Small nuclear ribonucleoprotein E is one of the Sm proteins that form a ring around spliceosomal RNAs. The site on this fungal version comprised a helix, neighbouring strands and loops, and the binder was a nanobody, numbered here sequentially along its chain. All structures and changes in binding were computed, and none was confirmed by measurement.

Target: MTGRGGGGGGGRRVLLPPINMIFKLLQTNSTVSIWLYEQIAIRIEGKIRGFDEFMNLVIDDAIEVGQVTKTNETETRRPLGRILLKGDNVSLIQSLSG

Starting nanobody: QVQLQESGGGLVQAGGSLRLSCAASGRTSSLQLMGWFRQAPGKEREFVAAISTGVGTSYDADSVKGRFAISRDNAKNTVYLQMNSLKPEDTAVYYCAAARFYTNDFSVKSADYWGQGTQVTVSS

The predicted pose of the binder on its target:
Amino acid sequence: MTGRGGGGGGGRRVLLPPINMIFKLLQTNSTVSIWLYEQIAIRIEGKIRGFDEFMNLVIDDAIEVGQVTKTNETETRRPLGRILLKGDNVSLIQSLSG
Amino acid sequence: QVQLQESGGGLVQAGGSLRLSCAASGRTSSLQLMGWFRQAPGKEREFVAAISTGVGTSYDADSVKGRFAISRDNAKNTVYLQMNSLKPEDTAVYYCAAARFYTNDFSVKSADYWGQGTQVTVSS
Repeated sequence: MTGRGGGGGGGRRVLLPPINMIFKLLQTNSTVSIWLYEQIAIRIEGKIRGFDEFMNLVIDDAIEVGQVTKTNETETRRPLGRILLKGDNVSLIQSLSG
Repeated sequence: QVQLQESGGGLVQAGGSLRLSCAASGRTSSLQLMGWFRQAPGKEREFVAAISTGVGTSYDADSVKGRFAISRDNAKNTVYLQMNSLKPEDTAVYYCAAARFYTNDFSVKSADYWGQGTQVTVSS
């Protein structure tokens, strides 16, 4: 018993290092979908080109993707070019194709 | 708040080898990228090699490919540039550089910190 975990009853996963996942997405030139804190009407799609220790991201070929809602039955897409996305606004990063 | 100190430069005959070192101190946990640039007299400072401070993946300029290798010692916050098969055109001041921002295109403009430089002179 090394402090945490309370006796390991359920088998616990070690947290993945978030920076390693971002690095991998950058290296593989993956197109990602980025979900935003407190903003469910849009997501950002694009390619990660840079990052720092706070997980601020430079995104190339960024697209604002308006989500389907009860009042909008089709997604919308608006090109944004290259953007900086502040890390504290990011809730999820999802690879779309690799 | 990061200081970089190079060492290992000097005079070497063509075909020889040198290993440069760059020790980083200060707020090094903020660094995502470290690398080497060089500047020959009368020329622009040019990229040589870079290595990520996390995963340790590296990349280098075409002009040194196969001859130079960048590596790093995480425990010491030190990067090395092993220079083999040196040519007179490799003569330059070599600068260590570091950045808080990872990129696959390390440039003079993207570097946040610089060392003072160490002279490498390759005689024929």

## Step 1: Ser52 and Phe101

The first mutations were p.Ser52Gly in CDR2 and p.Phe101Asn in CDR3. Ser52 grazed the target's Phe23, while Phe101 lay against its Gly50, Phe51, Asp52 and Val58. According to the prediction, the variant bound far worse than the starting design. No reliable pose emerged. Losing the nonpolar ring was a plausible cause, though neither mutation was tested alone.

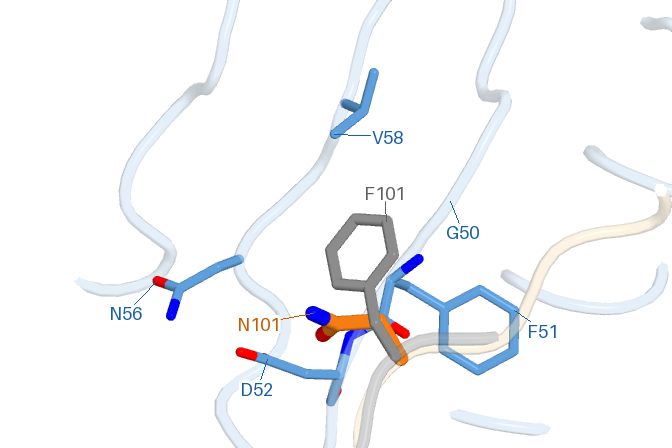
p.Phe101Asn, overlaid on the earlier pose near target Gly50, Phe51, Asp52 and Val58, with the old side chain gray, the new orange and target residues blue. Only one of the repeated predictions is pictured each time, with dashes for its possible hydrogen bonds; the text follows the consensus of the predictions, so the two can differ.

## Step 2: Thr57 and Asn104

Next, p.Thr57Glu accompanied p.Asn104Tyr. Thr57 in CDR2 rested on the target's Phe23, and Asn104 in CDR3 brushed its Leu26 and Gln27. Under these mutations, the predicted interface became weaker. The placement was uncertain, so either a charge beside Phe23 or extra bulk at 104 could have been responsible.

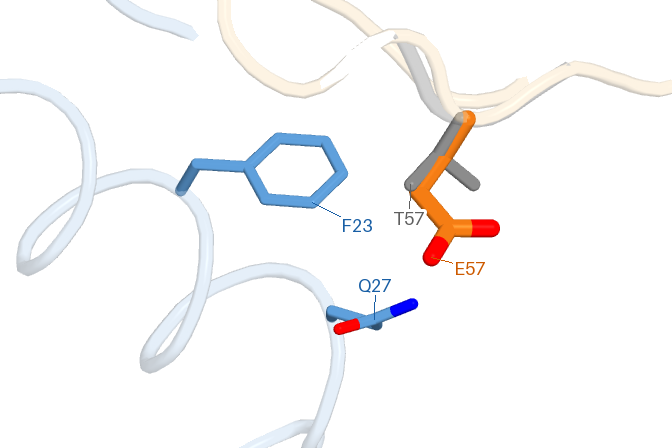
p.Thr57Glu beside target Phe23 and Gln27.

## Step 3: Phe101

With p.Phe101Tyr, the ring covering target Gly50 to Asp52 and Val58 acquired a hydroxyl. This was predicted to weaken binding greatly. The nanobody had no convincing pose, suggesting that this patch could not accommodate a polar tip.

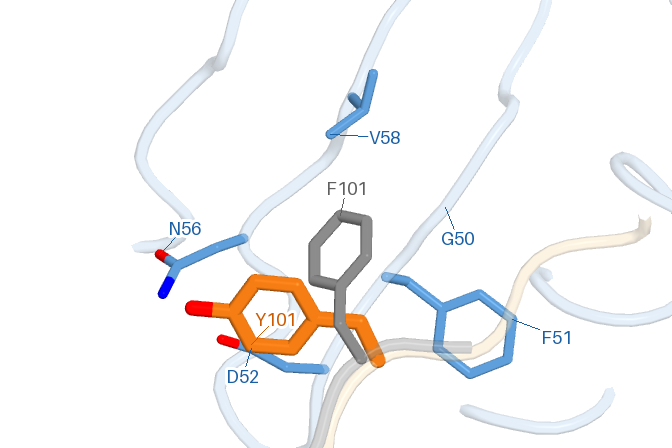
p.Phe101Tyr near target Gly50, Phe51, Asp52 and Val58.

## Step 4: Ser52

The mutation p.Ser52Asn enlarged a residue that just reached the target's Phe23. With it introduced, computed binding stayed about the same. Asn52 settled against Phe23, while the binder's Gln32 and Val55 gained contact with target Phe51 and Asn20, respectively. The extra packing brought no evident benefit, and Ser52 stayed.

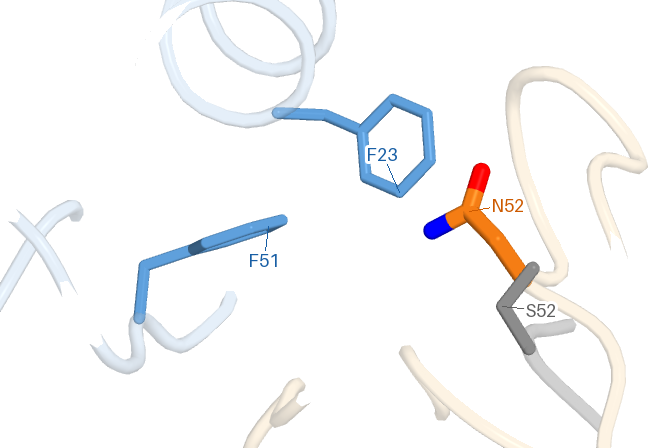
p.Ser52Asn with target Phe23 and Phe51.

## Step 5: Thr57

In p.Thr57Phe, a ring replaced the short side chain on the target's Phe23. What we saw in the prediction was tighter binding. Phe57 kept that contact and extended to target Gln27, probably covering more of the helix with its broad face. This became the running best.

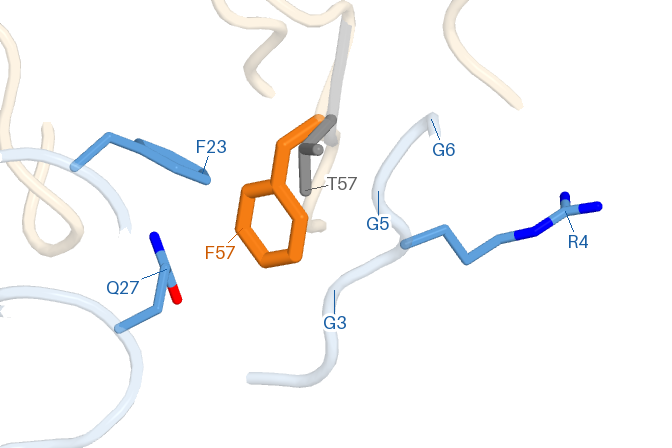
p.Thr57Phe near target Phe23 and Gln27, with the old binder overlaid on the new pose.

## Step 6: Phe101 and Tyr102

Here p.Phe101Arg came with p.Tyr102Phe. Phe101 occupied its patch, now including target Asn56. Tyr102 lay against the target's Phe23, Leu26 and Phe51, hydrogen-bonded to Gln27, and made a backbone-to-backbone hydrogen bond with Phe51. According to the prediction, the variant bound far worse than the running best. No dependable pose remained; the new charge, the missing hydroxyl or both may have been costly.

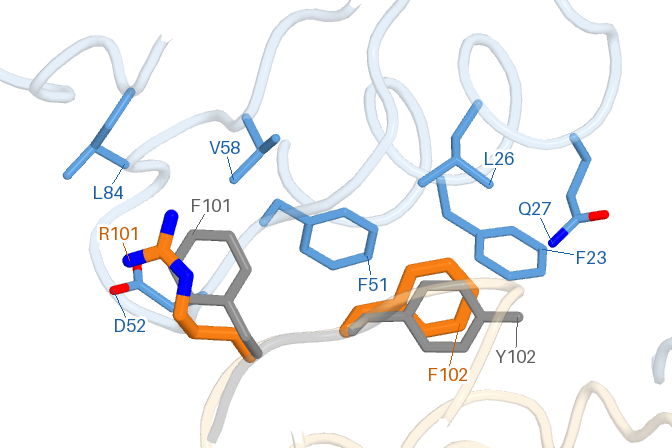
p.Phe101Arg and p.Tyr102Phe, overlaid on the earlier pose near target Phe23, Leu26, Gln27, Phe51 and Val58.

## Step 7: Ser30 and Arg100

This step paired p.Ser30Gly in CDR1 with p.Arg100Tyr in CDR3. Ser30 skimmed the target's Glu53, and Arg100 its Phe51, Asp52 and Glu53. Under the pair, the modelled interface became stronger. Both contacts remained marginal, although the binder's Val55 now met target Asn20. Neither mutation could be credited alone, and the contacts offered little explanation. Both were carried forward.

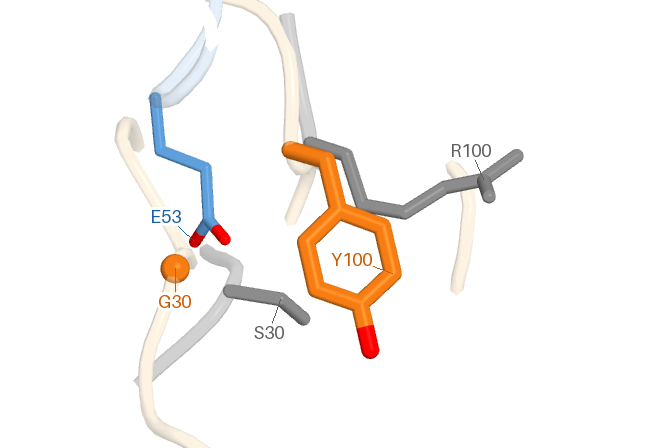
p.Ser30Gly and p.Arg100Tyr with target Glu53.

## Step 8: Val55

The mutation p.Val55Asn altered a CDR2 residue nestled against the target's Asn20 and Phe23. It strengthened predicted binding and joined the running best. Asn55 touched both residues only lightly, so packing did not explain the gain; a polar group may simply have suited this edge better.

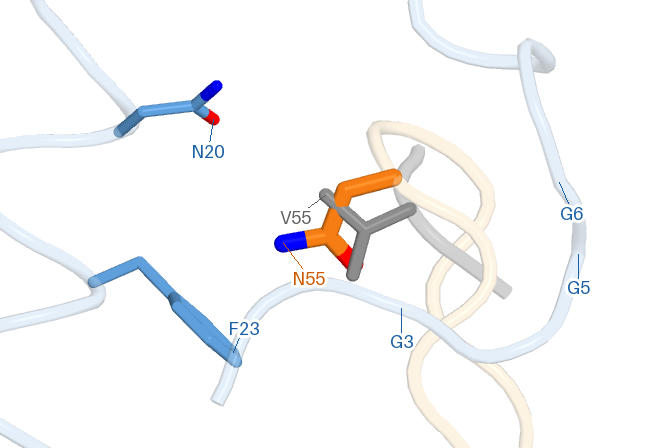
p.Val55Asn near target Asn20 and Phe23.

## Step 9: Gly30 and Ser58

Next came p.Gly30Asn and p.Ser58Arg, at positions in faint contact with the target's Glu53 and Arg4, respectively. With both introduced, computed binding weakened sharply. Asn30 packed against Glu53 and hydrogen-bonded to it, while Arg58 found no consistent partner. Repulsion from Arg4 was conceivable but was not isolated, and the new hydrogen bond did not rescue the pair.

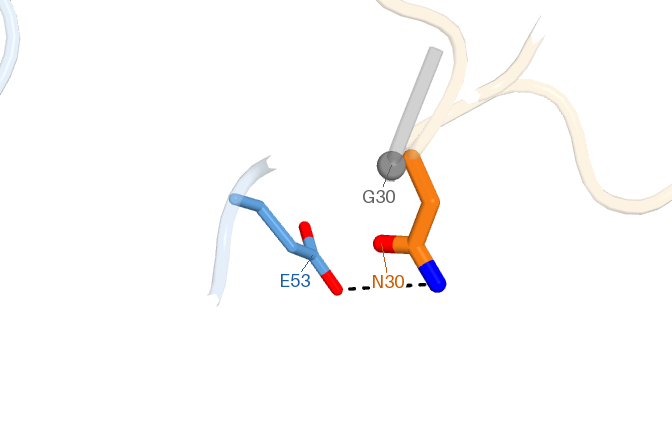
p.Gly30Asn beside target Glu53.

## Step 10: Phe57, branched side chain

With p.Phe57Ile, an aliphatic group replaced the ring spanning target Phe23 and Gln27. The prediction showed looser binding. Ile57 retained only Phe23, the nanobody shifted, and its Phe101 lost a contact it had acquired with target Leu84. Like threonine, isoleucine apparently lacked the ring's reach.

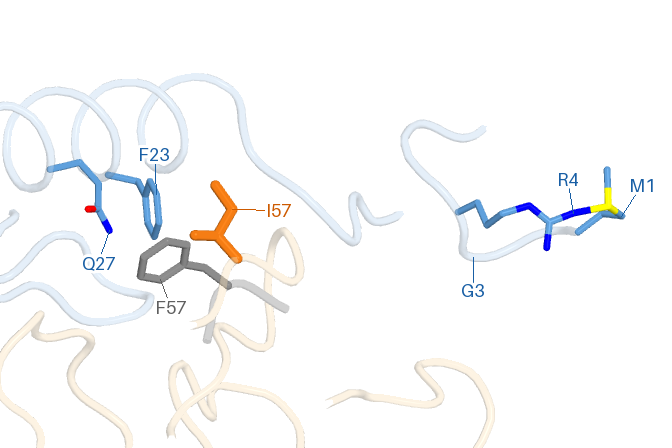
p.Phe57Ile near target Phe23 and Gln27.

## Step 11: Phe57, hydroxylated ring

The mutation p.Phe57Tyr added a hydroxyl to the same ring on target Phe23 and Gln27. According to the prediction, the variant bound much like the running best. Tyr57 preserved both contacts, suggesting that the ring did the work. Phe57 was retained.

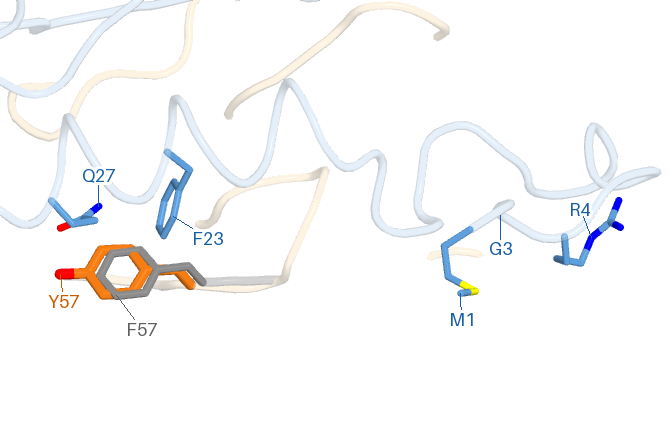
p.Phe57Tyr near target Phe23 and Gln27.

## Step 12: Tyr102

In p.Tyr102Ile, the mutated residue was the one lying on target Phe23, Leu26 and Phe51 and hydrogen-bonding to Gln27 and the Phe51 backbone. Under this mutation, the predicted interface became far weaker. No credible pose was found. Isoleucine could in principle keep the backbone bond, so the ring, its hydroxyl or both probably mattered.

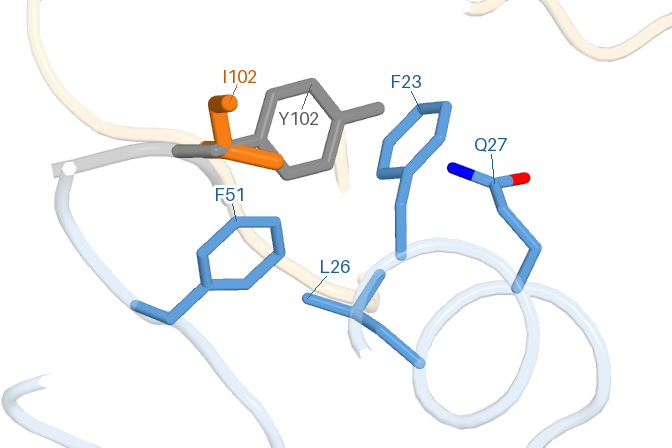
p.Tyr102Ile among target Phe23, Leu26, Gln27 and Phe51.

## Step 13: Phe101 revisited

The mutation p.Phe101Tyr returned, now with Phe101 contacting target Gly50, Phe51, Asp52, Asn56, Val58 and Leu84. It weakened predicted binding. This time a pose formed, but it was displaced, and Tyr101 held only Gly50 to Asp52. The hydroxyl seemed to keep the ring away from nonpolar Val58 and Leu84.

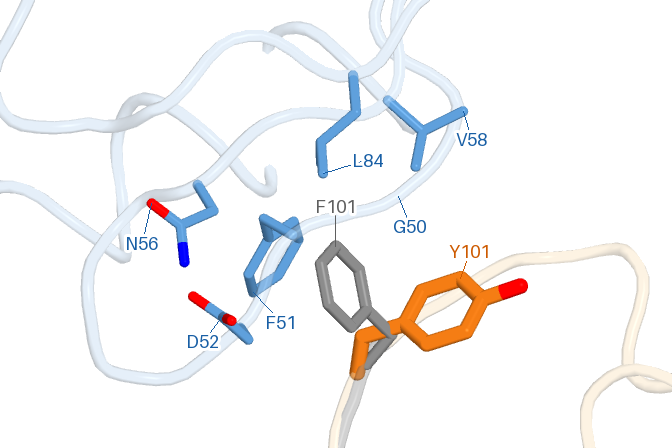
p.Phe101Tyr near target Phe51, Asn56, Val58 and Leu84.

## Step 14: Phe101, imidazole ring

With p.Phe101His, a smaller, more polar ring was offered to that same target patch. Once it was introduced, computed binding fell steeply. The complex could not be placed with confidence, suggesting that aromaticity could not substitute for hydrophobicity.

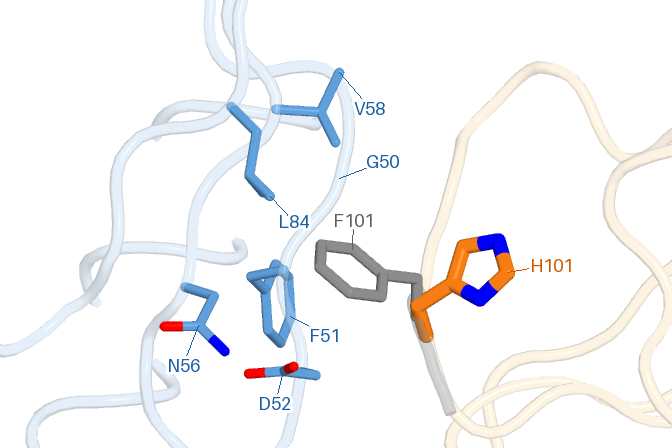
p.Phe101His near target Phe51, Val58 and Leu84.

## Step 15: Tyr100 and Phe101

Here p.Tyr100Leu accompanied p.Phe101Leu. Tyr100 grazed target Phe51 to Glu53, and Phe101 filled its usual patch. What we saw was roughly steady predicted binding. Leu100 stayed peripheral, and Leu101 kept target Gly50, Phe51 and Val58. The pose moved, and the binder's Thr103 lost its hydrogen bond to the target's Arg49 backbone. Nonpolar character at 101 seemed sufficient, at least in this pairing, but neither mutation was kept.

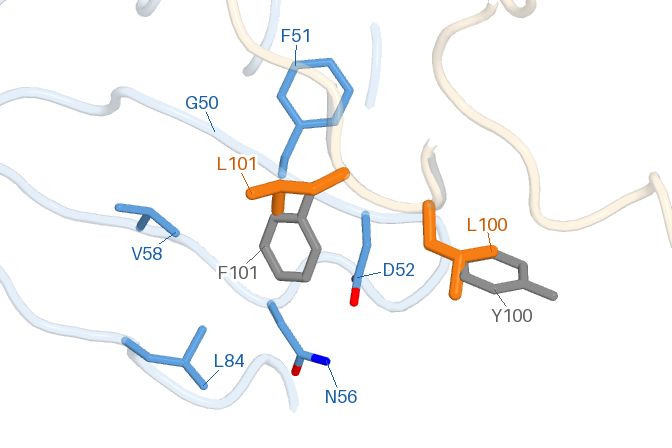
p.Tyr100Leu and p.Phe101Leu near target Gly50, Phe51 and Val58.

## Step 16: Ser58

The mutation p.Ser58Gly removed a CDR2 side chain that brushed the target's Arg4. According to the prediction, the variant bound about as well as the running best. Gly58 made no lasting contact and the pose shifted, so the serine probably contributed little. The running best stood.

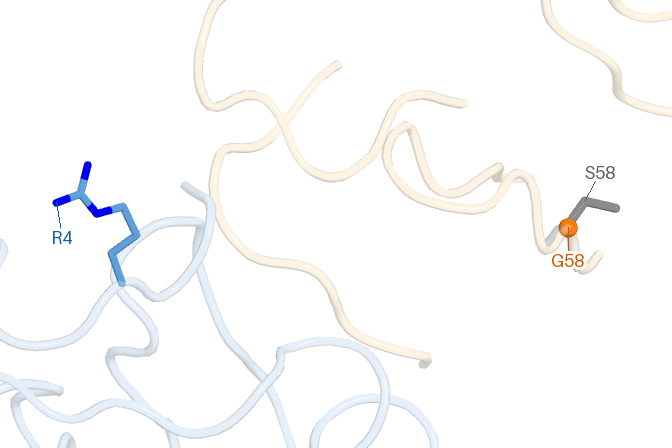
p.Ser58Gly beside target Arg4.

## Step 17: Gly56

With p.Gly56Tyr, a large ring entered CDR2 where glycine had skimmed the target's Arg4 and Gly5. Under this mutation, the modelled interface became much weaker. Tyr56 made no stable target contact. The loop may have needed glycine's backbone freedom, though the contacts could not establish that.

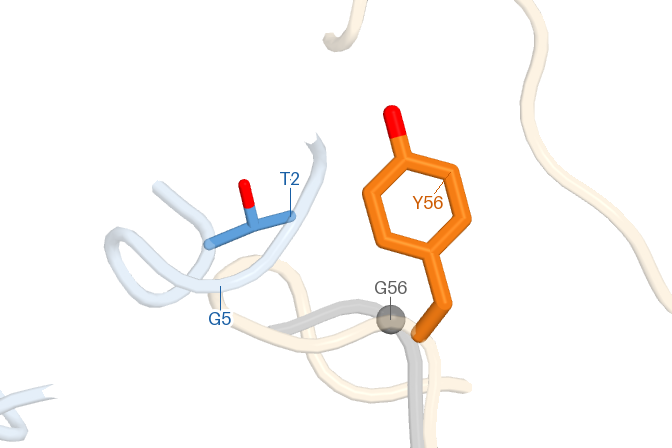
p.Gly56Tyr near target Thr2 and Gly5.

## The overall best

The best design was that of step 8, carrying p.Ser30Gly, p.Val55Asn, p.Thr57Phe and p.Arg100Tyr. It was predicted to bind far better than the start, with moderate confidence in the interface.

Final nanobody: QVQLQESGGGLVQAGGSLRLSCAASGRTSGLQLMGWFRQAPGKEREFVAAISTGNGFSYDADSVKGRFAISRDNAKNTVYLQMNSLKPEDTAVYYCAAAYFYTNDFSVKSADYWGQGTQVTVSS

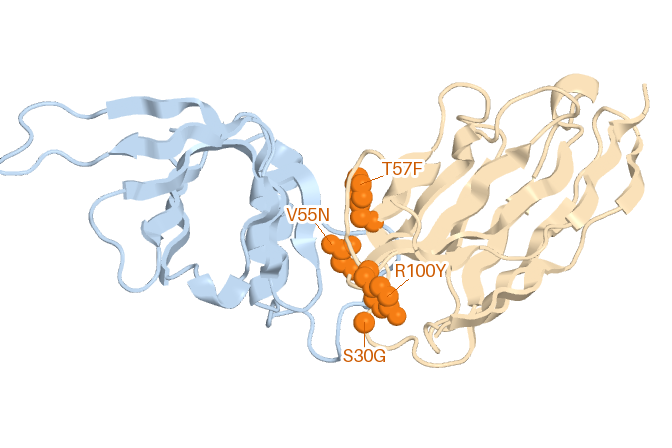
The final complex, with the target pale blue, the binder pale orange and side chains differing from the start as orange spheres.

## What the target wanted

The predictions favored an interface carried by binder positions 57, 101 and 102. Position 57 preferred phenylalanine or tyrosine across the target's Phe23 and Gln27. Position 101 needed a nonpolar side chain against target Gly50, Phe51 and Val58; phenylalanine also reached Leu84, and leucine was tolerated alongside p.Tyr100Leu. Position 102 favored tyrosine, which joined helix and strand contacts with hydrogen bonds to target Gln27 and the Phe51 backbone.

Around this core, the binder's Gln32 rested on target Asp52, Thr103 bonded to the Arg49 backbone, and Asn104 met Leu26 and bonded to Gln27. At binder position 55, asparagine was preferred to valine.

The predictions argued against polar or charged groups at 101, isoleucine at 57 or 102, and tyrosine at 56. Glu57 with Tyr104, and Asn30 with Arg58, were disfavored as binder pairs. Extra contacts at the rim did not by themselves signal better predicted binding.